The target is a transposase IS200-like domain-containing protein from Archaea.

Target sequence: MNMISGSNEQIVCGRLVRHAHCVGGSNFHLQFTPAYRKKVFLESKVRAVCKRQIVMKAEKLGLAVFAIEFAPNHMHVFVGNCRKYDVPEIVHDLKGSSSFIVRKECSRELSKYLWGDKFWSAGYFYEGIGNVTSSAIKFYIERQQGKHWTEQEFAALKHMEDPRQKTLDDFN

Starting binder sequence: NRAFVLRSRKRTFGFGFDPDDPDDRERARAFRRLVRDLERRDASDDEIAEAFREFRRHQFDDRR

Modelled complex:
């Protein structure tokens, strides 16, 4: 769904779903990519500032953040309480807030990767997800990445931020 | 900017892209082929979800 006025539009490739209504909760897995798929997230400061801004903006919008996970050239955001917003609105706000501050605070680090004036690629992916628990998040991430995560890797991911404690009341 | 949205009875998937970016245009064409393939096979909701996740993973695979 396209929420930016002007040239933006939504092309529906769907079958089976009528009138864009979906059954289920308001939980989504979002996936963003830096411009040109640059590996900006190898820089720990870029990850930290990006995560901070996404969490802050999500909280201001009233969204639950279940998890944020980084790969070198993309990131995953797992959010809930999204009933008041279309996904493009959420993506627009999260990308905008994070892009502005990351470029401001991490300009030195980003100079190795980006020469232009944007941080994010315009592209993104999203998927509606069901109930989210720690074991469900682990399983979901394994299926999304198409690889086997070690227990050590999952422990590190859980310790970066545990969204279950922040959002447990929001699941029920 | 544009977005493809694939909906089943219980799930929604989305792929936002910039039609002026050649890399995004190529990904959009690949996604459209995926959707046609799923429709031809009369794929189940689970098959659609797995196919979309596989498609998404390949778009971000680190090739070095």
């Amino acid at each position: 769904m396209n929420m930016i006025s002007g040239s933006n539009e939504q092309i529906v490739c769907g079958r089976l779903v009528r009138h864009a209504h979906c059954v289920g909760g308001s939980n989504f897995h979002l996936q963003f990519t830096p411009a040109y798929r640059k590996k900006v997230f190898l820089e720990s400061k870029v990850r930290a500032v990006c995560k901070r801004q996404i969490v802050m903006k999500a909280e201001k919008l009233g969204l639950a953040v279940f998890a944020i996970e980084f790969a070198p050239n993309h990131m995953h955001v797992f959010v809930g309480n999204c009933r008041k917003y279309d996904v493009p609105e959420i993506v627009h706000d999260l990308k905008g807030s994070s892009s502005f501050i990351v470029r401001k605070e991490c300009s030195r680090e980003l100079s190795k990767y980006l020469w232009g004036d944007k941080f994010w690629s315009a592209g993104y992916f999203y998927e509606g997800i069901g109930n989210v628990t720690s074991s469900a998040i682990k399983f979901y991430i394994e299926r999304q990445q198409g690889k086997h995560w070690t227990e050590q890797e999952f422990a590190a991911l859980k310790h970066m931020e545990d969204p279950r404690q922040k959002t447990l009341d929001d699941f029920n | 900017n544009r977005a493809f949205v694939l909906r089943s009875r219980k799930r929604t998937f989305g792929f936002g892209f910039d039609p002026d970016d050649p890399d995004d245009r190529e990904r959009a064409r690949a996604f459209r082929r995926l959707v046609r393939d799923l429709e031809r096979r009369d794929a189940s909701d689970d098959e659609i979800a797995e196919a979309f996740r596989e498609f998404r993973r390949h778009q971000f695979d680190d090739r070095r």

All structures and binding effects described here are computed, not measured.

## Trial 1: A43L

The binder's Ala43 sits in a loop and makes no lasting contact with the target. A43L is predicted to render the binder more potent, and it enters the parent sequence.

Leu43 stays clear of the target too, so the effect is probably indirect. As the pose shifts, binder Phe15 reaches target Tyr124 and binder Asp24 hydrogen-bonds to target Ser121, while binder Val5 loses its contacts.

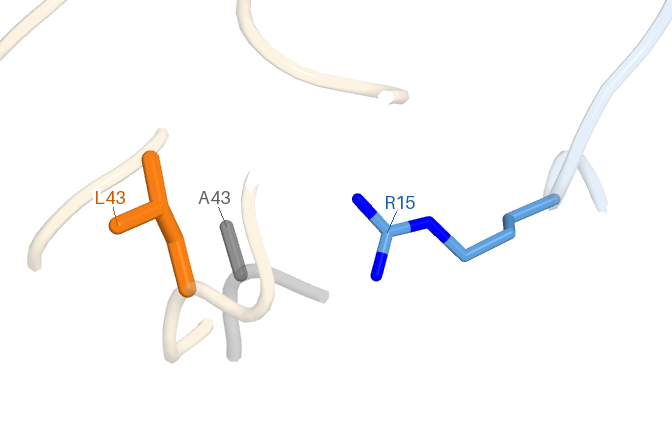
A43L near target Arg15, with the old side chain gray, the new one orange and target residues blue. The close-ups each come from a single predicted structure, whose polar contacts are dashed; a bond that most other predictions lack is treated as absent in the text.

## Trial 2: G16F+V35W

Gly16, in the binder's second strand, forms a backbone hydrogen bond with target Tyr124. Val35, in its first helix, has no stable partner on the target. Should G16F+V35W be made, recognition of the target is expected to deteriorate, so the parent stands.

Phe16 keeps the backbone bond and lies against target Ala122 and Tyr124, and Trp35 meets target Met3. However, binder Phe15 loses Tyr124 and binder Asp24 loses Ser121. Either large ring may be displacing the binder.

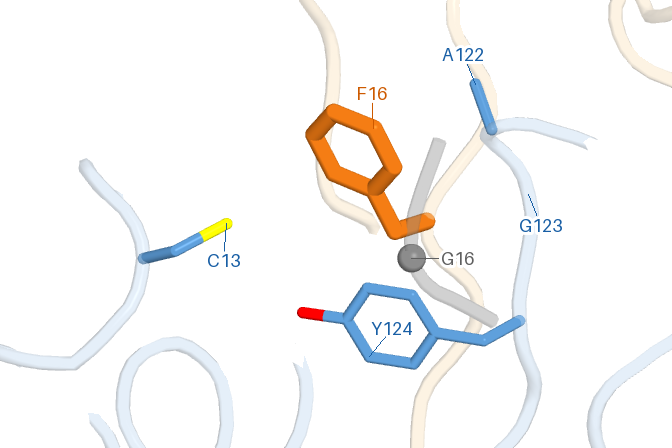
G16F with target Cys13, Ala122, Gly123 and Tyr124.

## Trial 3: G16P+F17I+R41L+F60V

Binder Gly16 pairs with target Tyr124, and Phe17 grazes target Ala122 and Gly123. Arg41 is out of contact, while Phe60, in the second helix, rests on target Thr33, Arg37 and His74. In the model, these mutations appear to impair binding severely, and they are dropped.

No reliable pose emerges. Proline is a plausible cause, since it lacks the backbone NH used in strand pairing, but the other mutations could contribute.

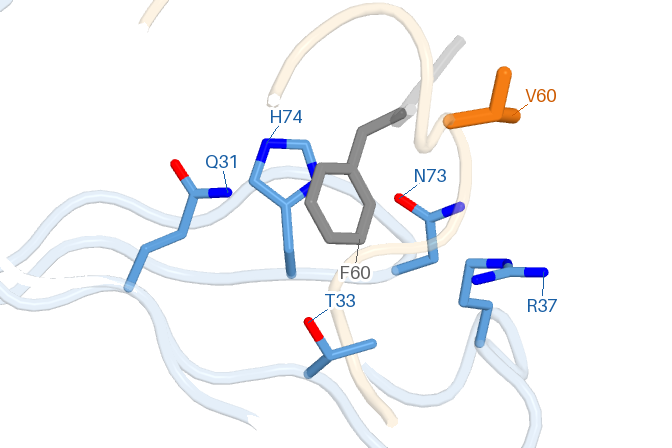
F60V, overlaid on the earlier design's pose, with target Gln31, Thr33, Arg37, Asn73 and His74.

## Trial 4: F13Y+G16V

In the second strand, Phe13 lies against target Glu127, and Gly16 offers target Tyr124 only its backbone. Predicted binding with F13Y+G16V improves, and both mutations join the parent sequence.

Tyr13 retains the Glu127 contact. Val16 keeps the backbone bond and adds side-chain contact with target Tyr124 and Tyr126. Valine favors strands and may suit this aromatic surface, although the trial cannot divide the credit.

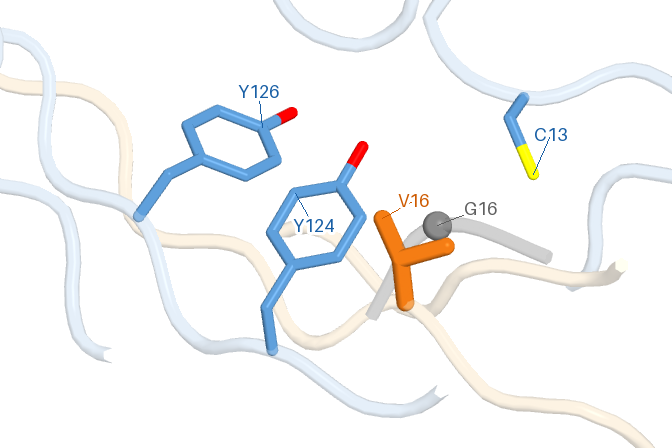
G16V with target Cys13, Tyr124 and Tyr126.

## Trial 5: E39I+I48W+F52L+R53N

Binder Glu39 and Ile48 have no lasting target contacts. In the second helix, Phe52 leans on target Phe125, and Arg53 touches target Gln144 near the like-charged Arg143. In a word, the prediction is worse, and by a wide margin. The parent is kept.

Ile39 finds no partner, Trp48 reaches target Met1, and Asn53 only brushes Arg143 and Gln144. Leu52 loses Phe125 and binder Phe15 loses Tyr124, so reduced aromatic packing may be responsible.

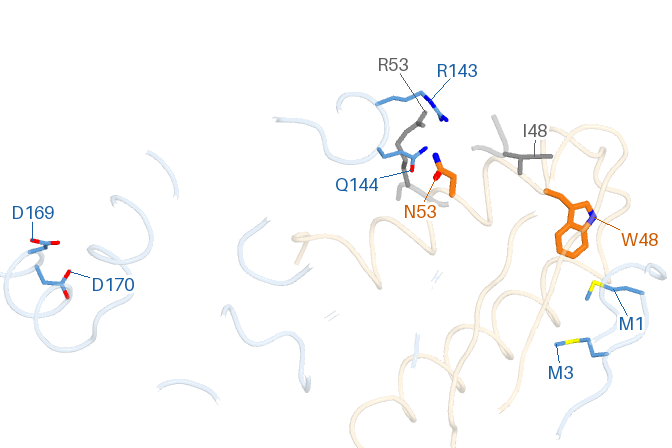
R53N and I48W with target Met1, Met3, Arg143, Gln144, Asp169 and Asp170.

## Trial 6: R9I+D18V

Both positions are in binder loops, where Arg9 has no stable contact and Asp18 skims target Ala122. R9I+D18V is predicted to render the binder far less potent and is set aside.

The model cannot place this variant with confidence. The old contacts explain little, though branched hydrophobic residues may fit these loops poorly.

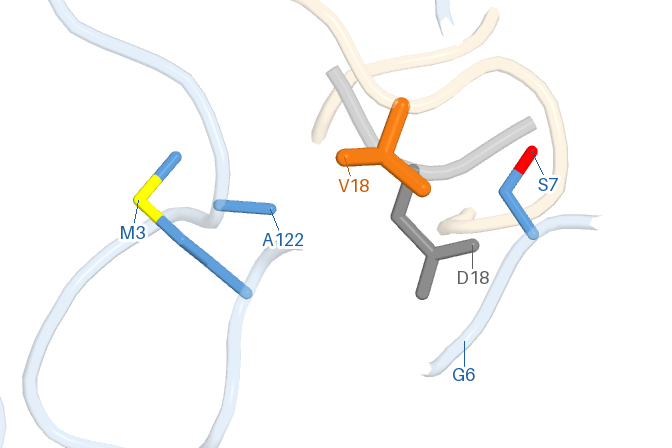
D18V with target Met3, Gly6, Ser7 and Ala122.

## Trial 7: F4K+V35L+R57S+R63H

These mutations span the binder's first strand, both helices and tail, at positions with no persistent target contact in the parent. Should they be made, modelled recognition will deteriorate sharply. None is retained.

Leu35 now touches target Leu16, and His63 touches target Trp149, while Lys4 and Ser57 remain free. The shifted pose separates binder Phe15 from target Tyr124 and binder Asp24 from target Ser121, which may outweigh the additions.

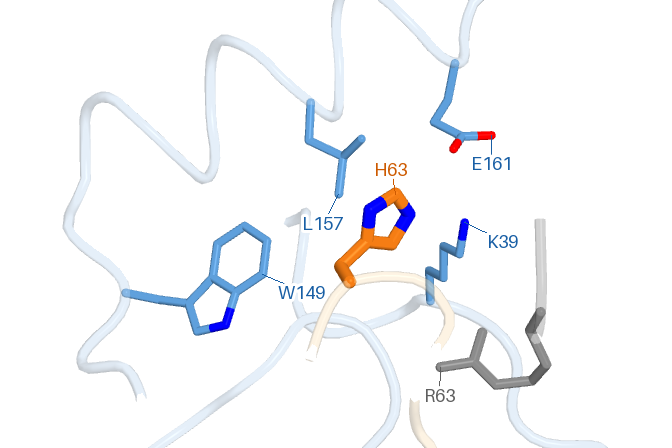
R63H, with the old binder overlaid on the new pose, near target Lys39, Trp149, Leu157 and Glu161.

## Trial 8: G14A+R53L

Binder Gly14 forms a backbone hydrogen bond with target Tyr126, and Arg53 sits by target Arg143 and Gln144. G14A+R53L appears to impair predicted binding, leaving the parent unchanged.

Ala14 keeps the bond and presses against Tyr126, while Leu53 contacts Arg143 without the charge repulsion. Yet two salt bridges disappear, binder Arg11 to target Glu127 and binder Asp23 to target Arg37. Even a methyl at position 14 may nudge the strand, but that effect is not isolated.

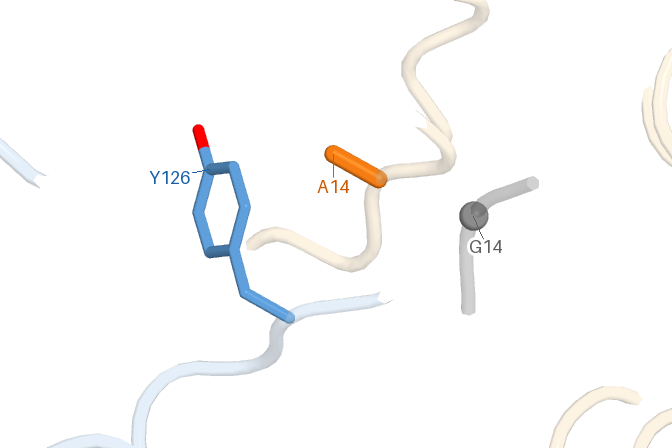
G14A with target Tyr126.

## Trial 9: R9E+G14L+V16Y+Q59M

Binder Arg9 is free of the target. Gly14 and Val16 pair with target Tyr126 and Tyr124, and the backbone of Gln59 bonds to target Arg37. Computed binding with these mutations worsens greatly, and the parent stays.

Glu9 gains nothing, and the backbone bonds at 14, 16 and 59 survive. Leu14 and Tyr16 both lie against Tyr124, which binder Phe15 loses, while binder Phe31 and Phe52 lose target Phe125. Bulk along the strand may be prying those rings apart.

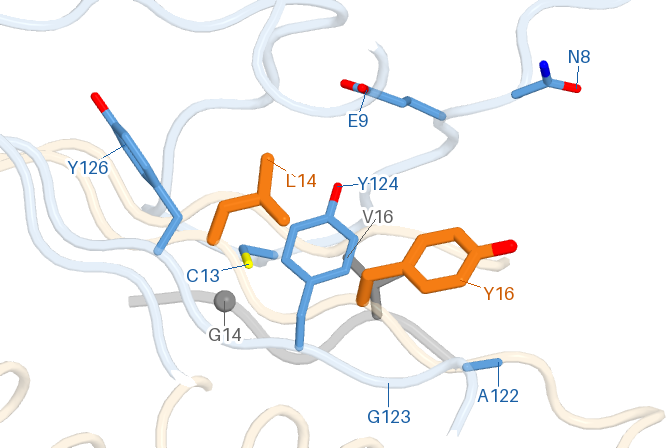
V16Y and G14L with target Asn8, Glu9, Cys13, Ala122, Gly123, Tyr124 and Tyr126.

## Trial 10: D18F+E39V+L43W+R57H

Of these binder residues, only Asp18 reaches the target, lightly touching Ala122. The prediction comes down to this: much worse. The mutations are discarded.

Phe18 settles against target Ala122 and Gly123, and the other three remain out of contact. Binder Phe15 again loses target Tyr124, and binder Asp23 loses its salt bridge to target Arg37. The changed pose probably costs more than the new ring supplies.

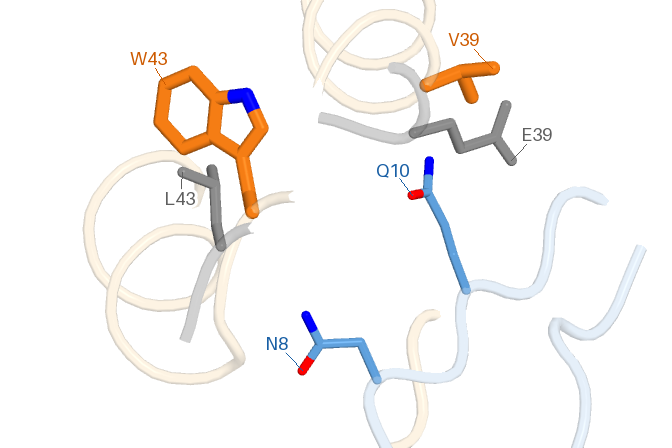
E39V and L43W, with the old binder overlaid on the new pose, near target Asn8 and Gln10.

## Trial 11: L6I+D21G+L38F+R56N

Binder Leu6 and Leu38 have no steady partners, while Asp21 forms a salt bridge with target Lys118. Arg56 touches target His29 and Phe125, pairs with Glu127 and hydrogen-bonds to Gln144. The set is expected to render the binder much less potent and is not adopted.

There is no trustworthy pose to inspect. Removing two salt-bridging side chains at once could matter, but no single cause can be assigned.

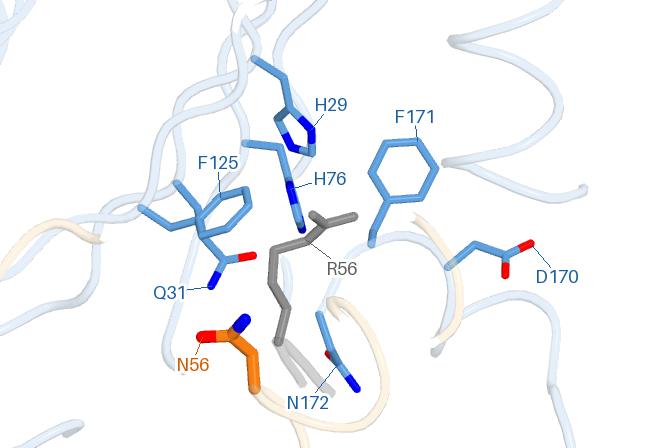
R56N, overlaid on the earlier design's pose, with target His29, Gln31, His76, Phe125, Asp170, Phe171 and Asn172.

## Trial 12: R7K+F15Y+V16G+R53V

Binder Arg7 grazes target Val17. Phe15 lies on target Tyr124 and Phe125, Val16 on Tyr124 and Tyr126, and Arg53 on Gln144. Should these mutations be made, predicted recognition will continue essentially unaltered, so the parent remains.

Lys7 loses contact, Gly16 keeps only the backbone bond, and Val53 skims target Arg143 and Gln144. Tyr15 holds both aromatic partners and adds target Gly123. This, or relief of the repulsion from Arg143, may offset the missing valine at 16.

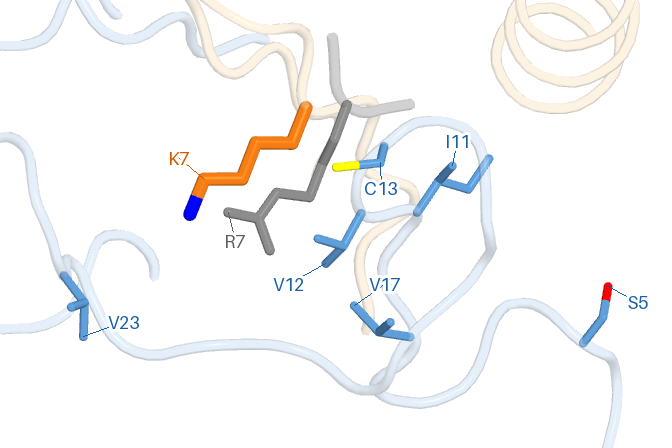
R7K with target Ser5, Ile11, Val12, Cys13, Val17 and Val23.

## Trial 13: R7Q+E50T+R56T+F60Q

Binder Arg7 brushes target Val17, and Glu50 has no stable contact. Arg56 engages target His29, Phe125, Glu127 and Gln144, while Phe60 covers Gln31, Thr33, Arg37 and His74. The mutations appear to have little effect on modelled binding and are not carried forward.

Gln7 pairs by its backbone with target Ile11, and Thr50 just reaches target Arg143. Thr56 touches Gln31 and Phe125, and Gln60 hydrogen-bonds to target Asn73 and His74. These contacts seem to compensate, suggesting that neither Arg56 nor Phe60 is indispensable.

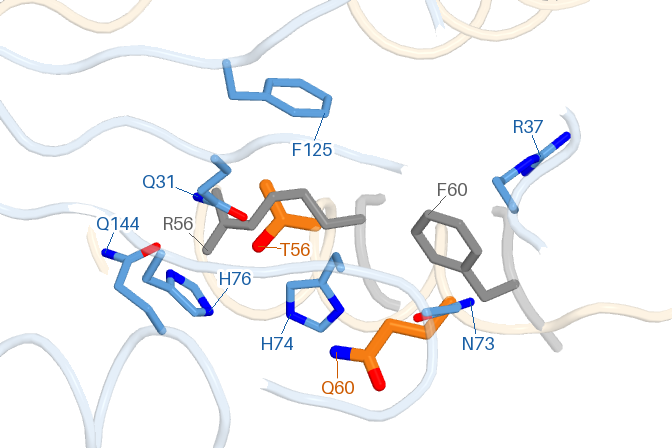
R56T and F60Q with target Gln31, Arg37, Asn73, His74, His76, Phe125 and Gln144.

## Trial 14: N1L+A3S+F4L+L6F

At the binder's N-terminus, Asn1 grazes target Gln10 and Ala122, and Ala3 forms a backbone bond with Gln10. Phe4 and Leu6 have no lasting contacts. Predicted binding with this set improves, and all four mutations enter the parent sequence.

The backbone of Ser3 pairs with target Glu9, and Leu4 rests on target Ile11. Leu1 only skims target Ser7 and Ala122, and Phe6 stays free. A better seated first strand may explain the gain, despite the loss of binder Asp21's salt bridge to target Lys118.

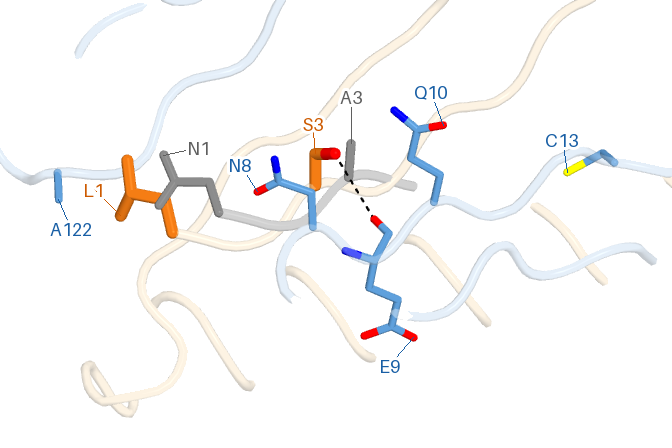
A3S and N1L with target Asn8, Glu9, Gln10, Cys13 and Ala122.

## Trial 15: V16G

Binder Val16 meets target Tyr124 through both backbone and side chain. The predicted verdict on V16G is short: far worse. Valine stays.

Gly16 preserves the backbone bond, but the side-chain contact goes, and neighboring Phe15 also loses Tyr124. Valine likely steadies the strand against that ring. Glycine is tolerated in trial 12, but there it comes with other mutations and Tyr15 maintains the Tyr124 contact.

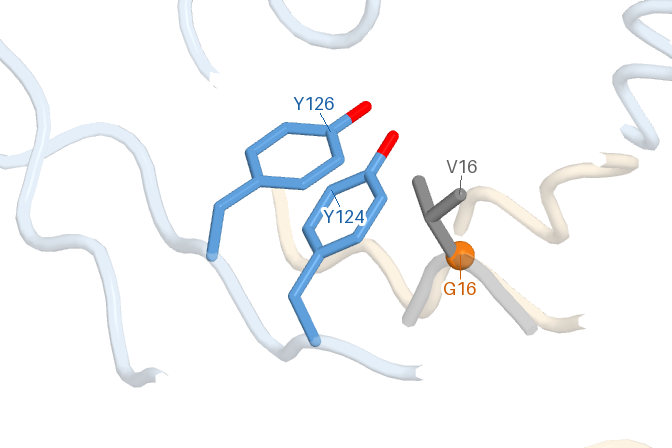
V16G with target Tyr124 and Tyr126.

## Trial 16: R9G+R27K

Binder Arg9 lightly touches target Val17, and Arg27, in the first helix, lies near the like-charged target Arg37. R9G+R27K is predicted to render the binder less potent, and the parent is retained.

Gly9 loses its slight contact, and Lys27 leaves the repulsion in place. These small changes do not clearly explain the result, though glycine may loosen the loop.

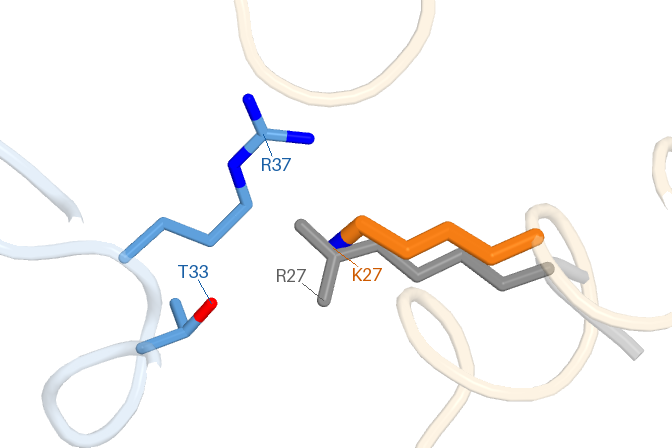
R27K with target Thr33 and Arg37.

## The design and its target

The best design carries N1L+A3S+F4L+L6F+F13Y+G16V+A43L. It is predicted to bind far better than the starting sequence, with a confidently modelled interface.

Final sequence: LRSLVFRSRKRTYGFVFDPDDPDDRERARAFRRLVRDLERRDLSDDEIAEAFREFRRHQFDDRR

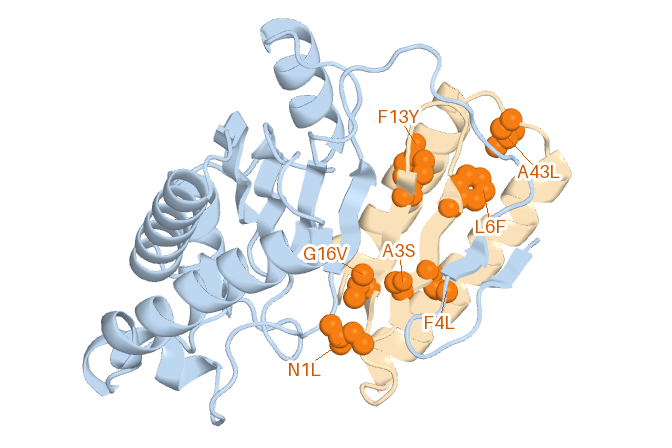
The final complex, with the target pale blue, the binder pale orange and side chains that differ from the start as orange spheres.

The predictions favor a binder that pairs with the target strand from Tyr124 to Gly128, using the backbones of binder positions 12, 14 and 16. They favor glycine at 14, a compact valine at 16, and aromatic rings at 13, 15 and 52 around target Phe125. The contact between binder residue 15 and target Tyr124 deserves particular care, as every trial that reports its loss has worse predicted binding.

Around this core, the favored design pairs binder Ser3 with target Glu9 and sets hydrophobic Leu4 against target Ile11. Binder Arg11 and Asp23 complement the charges of target Glu127 and Arg37. Binder positions 56 and 60 cover target Gln31, Phe125 and His74, and can accept smaller polar residues in at least one combination. Leucine is favored at 43, although it makes no direct contact.

The predictions argue against proline or large rings at 16, added bulk at 14, and hydrophobic replacements for Asp18, though each is tested only alongside other mutations. New peripheral contacts do not seem worth disturbing the paired strand and its aromatic packing.